# Mutating a helical minibinder against UPF0122 protein H9702_09440

The starting design is a 65-residue minibinder that lays two helices against a mostly helical surface of its target, the UPF0122 protein H9702_09440 from Erysipelotrichaceae. Nothing here comes from binding measurements; every structure and outcome is a prediction.

Target sequence: MTTRKDPFEINLLLDAYETLLTPKQQEVMRLHYREDFSLSEISEALSISRAGALDHIRRASDSLYDYEQRLHLLSRNAELRTLLPALRVHCDRQGQAIIDQLEDLIS

Starting design: SSIREEMRKALIRKVLYEYMEKRMKKMMKKIKEAKESGGHDEEEIKRFVKRHLRYLLYLHRKYLQ

Predicted complex (target, then binder):
């Protein structure tokens, strides 16, 4: 079960999976979640109905959750972000620098 | 880049991050066992962790850079 009303979660999914969406889906999601366009504003900008804009948003959102269910990049990232600090306490200065580099790369 | 290329990158990330998680959990388990056995050498633990983290960093750079 997913909640499609959580803009914070949607933006995390977009950060991870935006490039896997179609160009139209990317445009609609960028307008709605990055630019804060209302459905009416999207409708005017893209010359589509408000129902069509909502349908694009819903389909893109479903795809994002489906990608996370298949790939788990967000959940893996979260796990790595807890494990890296836990390992840091067992590191010398060179090991801590490696932790820093890994933290930058996974996110 | 194409959607096909982006999917390939995502699949590589999936495999690599899954491997990294497993290795990190194994390191934590071995550290716990070493400390519970008594007589552990803190410098040996630090060397063990650094070696394995260095390898994970190498893998990330090789396959995702």
């Amino acid at each position: 079960m997913t909640t499609r009303k959580d803009p914070f979660e949607i933006n995390l999914l977009l950060d991870a999976y935006e490039t896997l969406l179609t160009p139209k889906q990317q445009e609609v999601m960028r307008l709605h979640y990055r630019e804060d366009f209302s459905l009416s504003e999207i409708s005017e900008a893209l010359s589509i109905s408000r129902a069509g804009a909502l349908d694009h948003i819903r389909r893109a959102s479903d795809s994002l959750y489906d990608y996370e269910q298949r790939l788990h990049l967000l959940s893996r990232n979260a796990e790595l972000r807890t494990l890296l600090p836990a390992l840091r306490v067992h590191c010398d200065r060179q090991g801590q620098a490696i932790i820093d580099q890994l933290e930058d790369l996974i996110s | 880049s194409s959607i096909r290329e982006e999917m390939r990158k995502a699949l590589i990330r999936k495999v690599l991050y899954e491997y990294m998680e497993k290795r990190m959990k194994k390191m934590m388990k071995k550290i716990k066992e070493a400390k519970e056995s008594g007589g552990h050498d803190e410098e040996e633990i630090k060397r063990f962790v650094k070696r394995h983290l260095r390898y994970l960093l190498y893998l990330h750079r090789k396959y995702l850079q």

The binder's first helix runs from target T19, past R76 and a row of leucines, to H90. The second returns along target residues C91 to L105. All mutations are in the binder, and each mutant is built from and compared with the current lead, the best design so far.

## E to H at position 6, K to H at position 25

In the first helix, E6 hydrogen-bonds to target T19 and K25 rests against target L83. Replacing both with histidine is predicted to weaken binding greatly. No reliable pose emerges. The rings may lack the reach of the original side chains, but their effects cannot be separated.

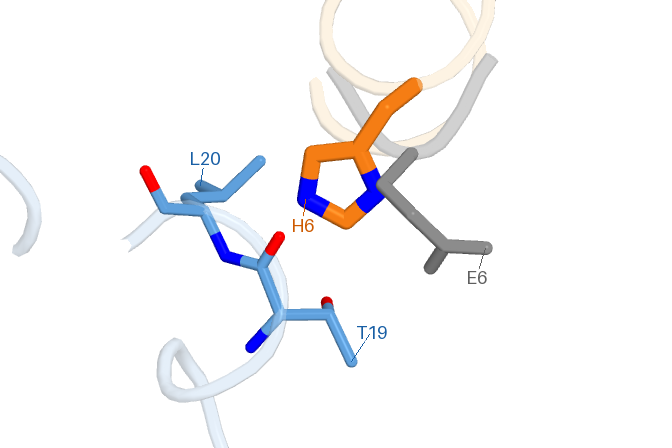
E to H at position 6, overlaid on the earlier pose, with the old side chain gray, the new one orange, and target T19 and L20 blue. In every panel, a dashed line is a polar contact in that particular model; the text follows the consensus of the predictions, so the two can differ.

## K to R at position 46, L to P at position 57

In the second helix, K46 touches target C91 and D92, while L57 meets target I98, Q101 and L102. This pair is computed to be strongly unfavorable, and the binder's placement becomes uncertain. Proline, which interrupts a helix's backbone hydrogen bonds, is a plausible but unisolated cause.

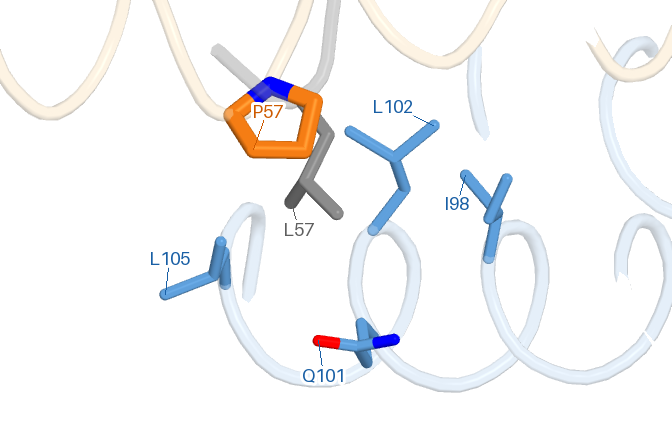
L to P at position 57, overlaid on the earlier pose beside target I98, Q101, L102 and L105.

## M to L at position 28

M28, in the first helix, lies against target A86 and L87. Leucine is predicted to strengthen binding, and this mutant becomes the current lead. Its partners stay the same, so leucine may simply fill this nonpolar spot with less flexibility to lose.

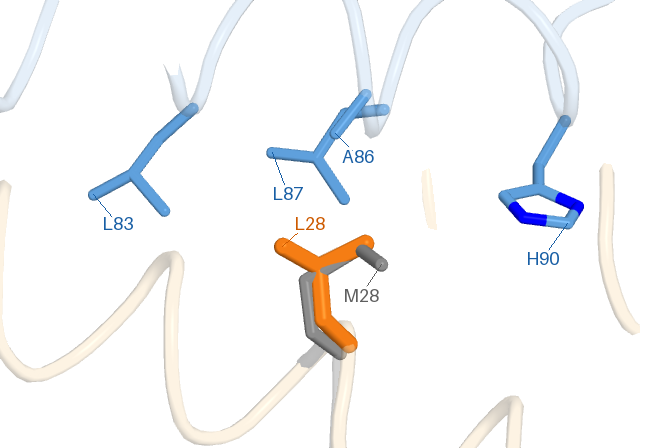
M to L at position 28, with target L83, A86, L87 and H90.

## I to V at position 31

One turn along, I31 contacts target H90. With valine, predicted binding is essentially unchanged, and the lead keeps isoleucine. Valine still reaches the histidine, and binder K35 gains a hydrogen bond to it. Isoleucine's extra carbon appears dispensable.

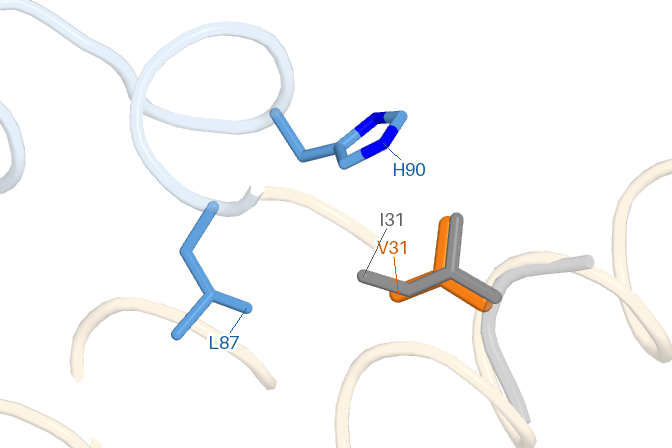
I to V at position 31, near target L87 and H90.

## K to R at position 46, H to K at position 60

K46 sits against the target's C91 and D92 loop, and H60 against target L105. Together these mutations are predicted to be deleterious, and both are dropped. The old contacts survive, K60 adds a hydrogen bond to the target Q101 backbone, and binder Y17 reaches target L73, so the contacts do not explain the decline.

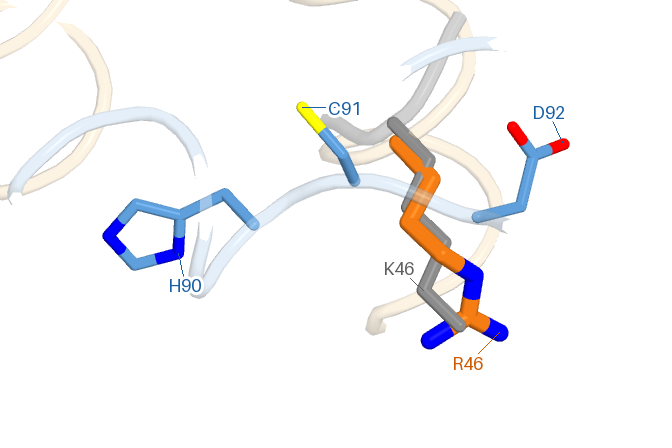
K to R at position 46, beside target H90, C91 and D92.

## K to L at position 35, L to P at position 53

K35 only grazes target H90, whereas L53 nestles against target I98 and I99. Predicted binding is sharply reduced, with no dependable pose. Proline probably distorts the second helix, although the mutation at position 35 could contribute.

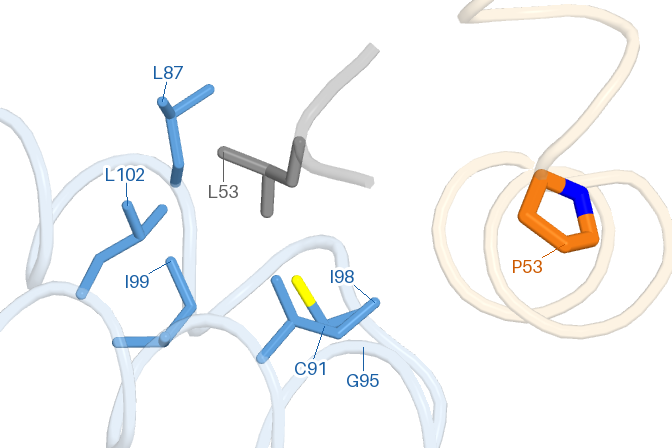
L to P at position 53, overlaid on the earlier pose near target residues including I98, I99 and L102.

## L to M at position 28, I to L at position 31

L28 covers target A86 and L87, next to the contact between I31 and target H90. The mutant is computed to be highly unfavorable and cannot be placed reliably. It differs from the starting design only at position 31, which suggests that leucine fits poorly there. Unlike isoleucine and valine, it does not branch right next to the backbone.

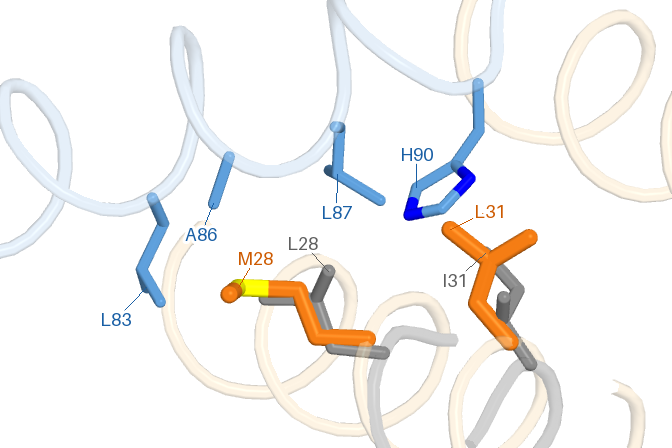
L to M at position 28 and I to L at position 31, overlaid on the earlier pose with target L83, A86, L87 and H90.

## E to K at position 21

Midway along the first helix, E21 forms a salt bridge with target R76 and touches target L83 and the like-charged E79. Reversing its charge is predicted to weaken binding severely. K21 pairs with E79 but sits close to the positive R76, and binder M20 loses target L80. Complementing R76 apparently matters more than complementing E79.

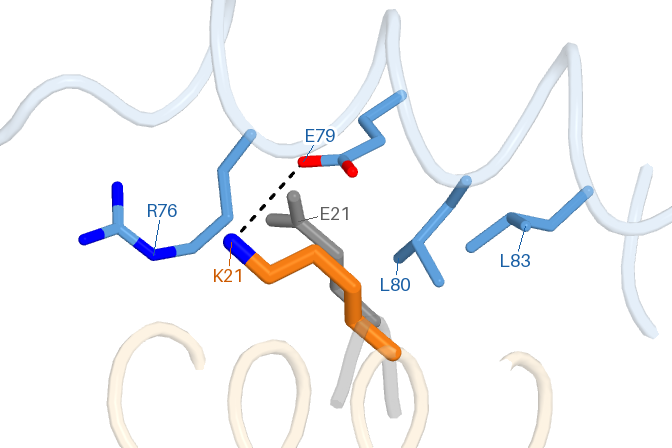
E to K at position 21, among target R76, E79, L80 and L83.

## M to L at position 24, H to I at position 60

M24 sits among target L80, L83, L84 and L87, and H60 leans on target L105. Predicted binding is improved, and both mutations join the current lead. L24 keeps those partners except L80, while I60 retains L105. Binder Y17 gains target L73, N77 and a hydrogen bond to the I106 backbone, though binder K50 loses target G95. Branched nonpolar side chains likely suit these leucine surfaces, but neither mutation can be credited alone.

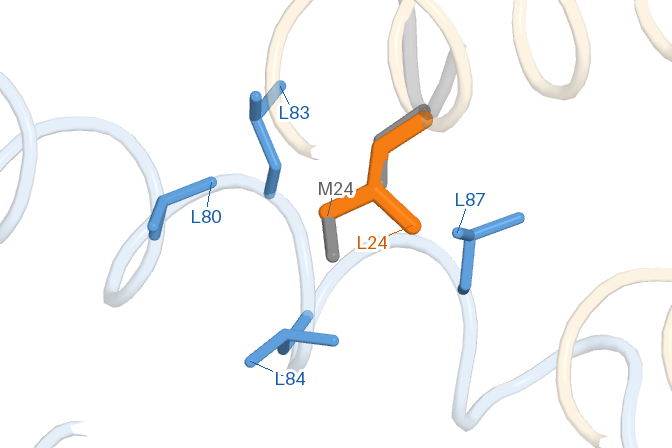
M to L at position 24, with target L80, L83, L84 and L87.

## K to R at position 50

K50, in the second helix, makes a salt bridge with target D92 and a hydrogen bond to target Q94. Arginine is predicted to be neutral and is not adopted. The hydrogen bond goes but the salt bridge stays, suggesting that either positive side chain serves.

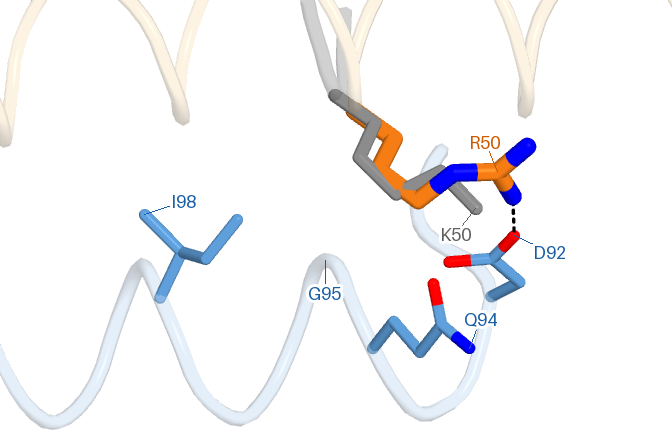
K to R at position 50, beside target D92, Q94, G95 and I98.

## L to E at position 11, K to R at position 50

L11 brushes target L71, while K50 engages target D92 and Q94. Predicted binding is about the same, so the lead stands. E11 remains peripheral and R50 keeps the salt bridge, which may explain the tolerance. Elsewhere, binder M7 trades target Y67 for L71, and binder Y17 loses its hydrogen bond to target I106.

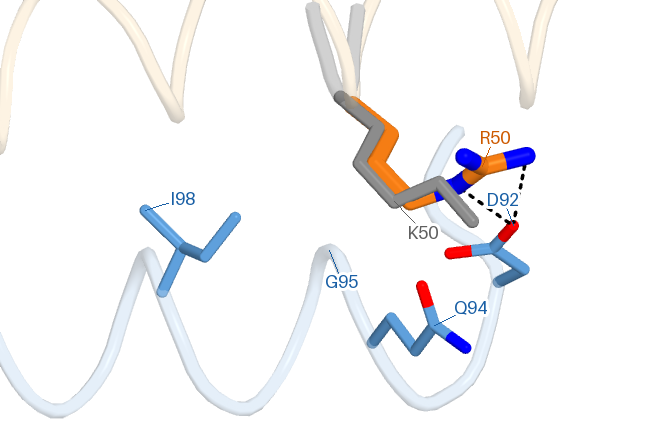
K to R at position 50 in this double mutant, with target D92 and Q94.

## L to E at position 11, I to V at position 31

L11 lies at the fringe of target L71, and I31 meets target H90. This combination is computed to be neutral and is not kept. Both contacts persist. Binder R13 gains a hydrogen bond to the target L105 backbone, and binder K35 and K50 reach target H90 and G95 respectively, while binder R54 loses its hydrogen bond to target Q94. These shifts may roughly cancel.

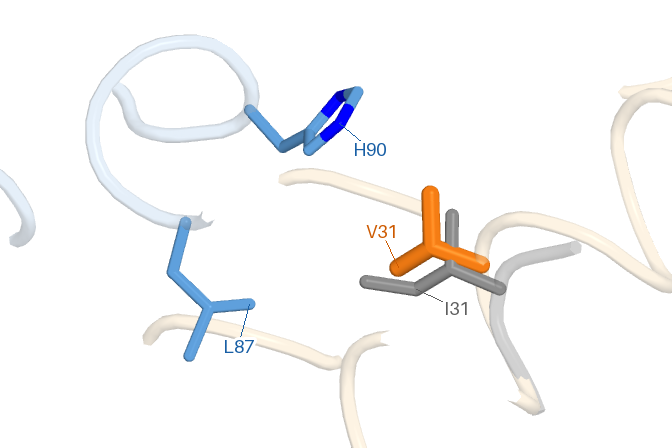
I to V at position 31 in this double mutant, with target L87 and H90.

## Y to R at position 17, K to R at position 46

Binder Y17 lies among target L73, R76, N77, L80 and I106, hydrogen-bonding to the backbone of the last. K46 touches target C91 and D92. The two arginines are predicted to be strongly deleterious, leaving no trustworthy pose. Replacing an aromatic ring with a positive charge beside target R76 could be costly, but position 46 may share the blame.

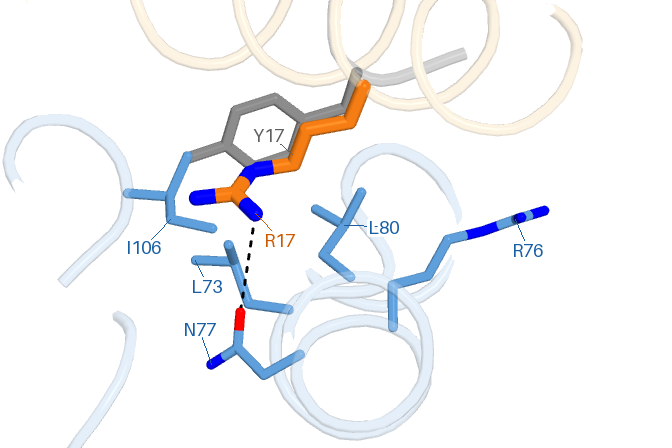
Y to R at position 17, with target L73, R76, N77, L80 and I106.

## E to S at position 44, K to R at position 50

E44 makes no lasting contact with the target, whereas K50 meets target D92 and Q94. Predicted binding is effectively unchanged, as is the lead. S44 also stays clear of the interface and R50 preserves the salt bridge, so the target probably sees little difference.

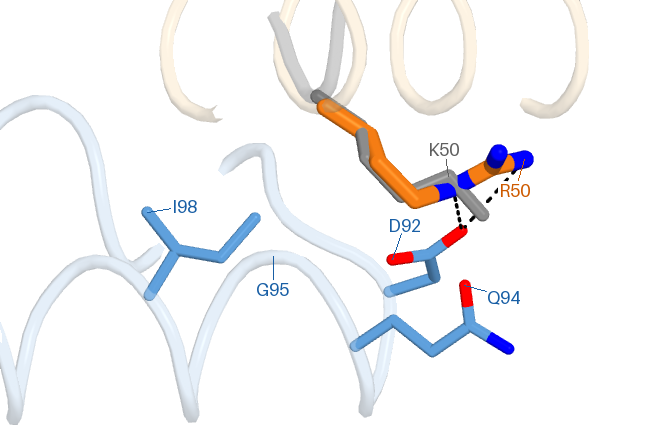
K to R at position 50, facing target D92, Q94, G95 and I98.

## L to E at position 11

L11, which just skims target L71, now changes alone. Glutamate is predicted to be neutral, and the lead retains leucine. The new contact is equally faint, consistent with a position at the edge of the interface.

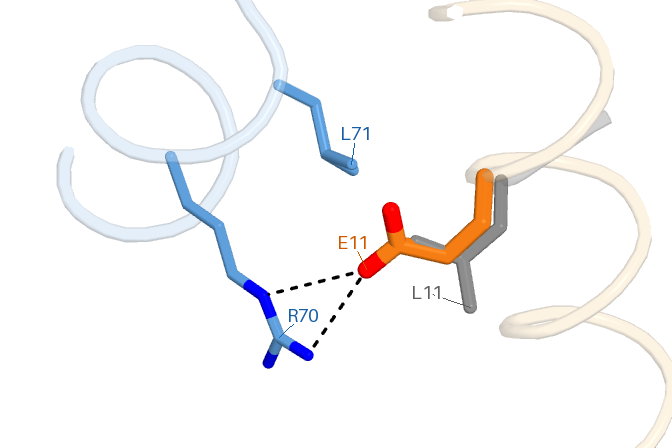
L to E at position 11, near target R70 and L71.

## A to L at position 10

The small A10 scarcely reaches target L20, L71 and L73. Leucine leaves predicted binding about where it was and is not carried forward. It settles against those residues and the target's own Y17, but the contacts do not reveal why this brings no gain.

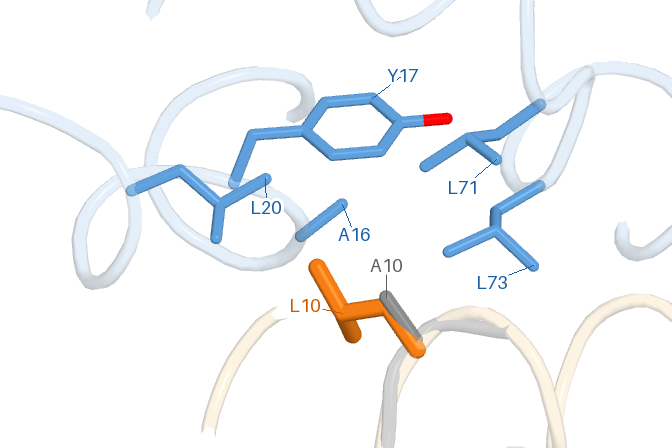
A to L at position 10, among target A16, Y17, L20, L71 and L73.

## M to H at position 20, K to M at position 46

M20 rests on target L80 and I106, and K46 on target C91 and D92. The pair is computed to be very unfavorable. The binder shifts, H20 has no stable partner, and M46 keeps only C91. Binder Y17, K25 and K50 lose target L73, E79 and Q94 respectively. A polar ring on a nonpolar patch, a lost positive charge near target D92, or both could be responsible.

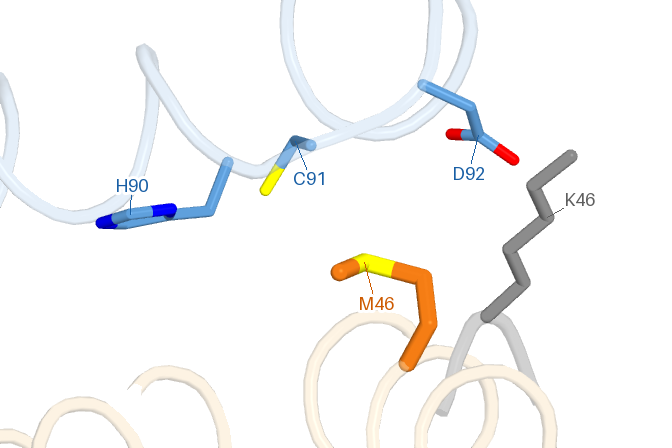
K to M at position 46, with the old binder overlaid on the new pose beside target H90, C91 and D92.

## I to L at position 3

Near the binder's N-terminus, I3 lightly touches target T19, L20 and L21. The mutation is predicted to be neutral and is not retained. Leucine sits more firmly against target L20, perhaps too peripheral a gain to matter.

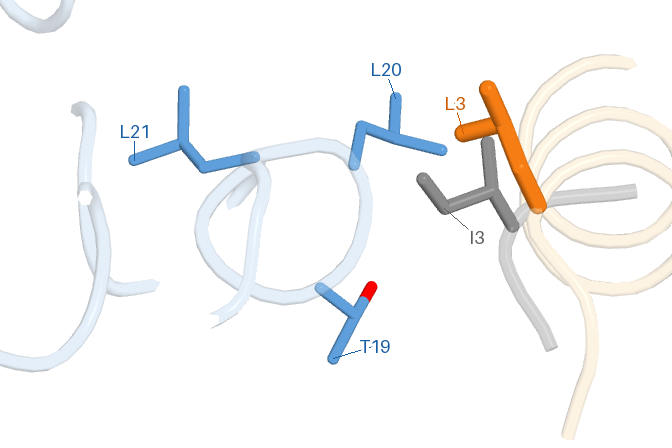
I to L at position 3, with target T19, L20 and L21.

## The final design

The best design carries M to L at position 24, M to L at position 28 and H to I at position 60. Its predicted binding is greatly improved over the start, and its interface is modelled with confidence.

Final sequence: SSIREEMRKALIRKVLYEYMEKRLKKMLKKIKEAKESGGHDEEEIKRFVKRHLRYLLYLIRKYLQ

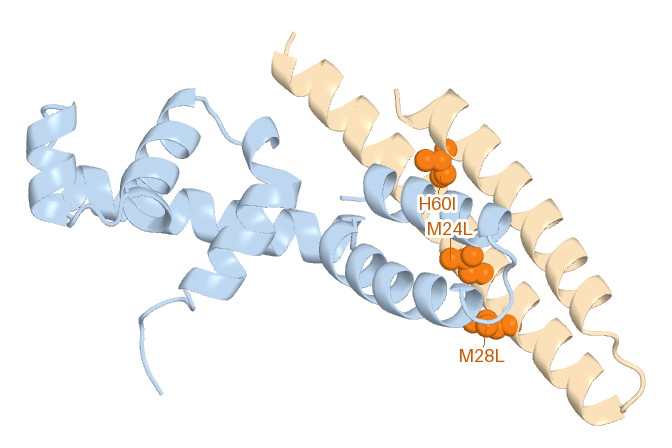
The final complex, with the target pale blue, the binder pale orange, and side chains that differ from the start as orange spheres.

## What this target wants

The predictions favor a nonpolar face spanning both binder helices. Leucines at positions 24 and 28 cover the patch around target L87, M20 meets target L80 and I106, and L53, L57 and I60 follow the target helix from I98 to L105. The benefit of L24 and I60 is seen only as a pair. At position 31, isoleucine or valine suits target H90.

Around that face, the favored designs keep a negative residue at position 21 for target R76, tyrosine at position 17, and lysine or arginine at position 50 for target D92. Lysine is the safer choice at position 46, though it is never changed alone. Positions 3, 10, 11 and 44 tolerate the substitutions tried without a predicted gain.

The clearest thing to avoid is a positive charge at position 21. The double mutants also argue against proline in the second helix, leucine at position 31, arginine at position 17, histidine at position 20, and paired histidines at positions 6 and 25.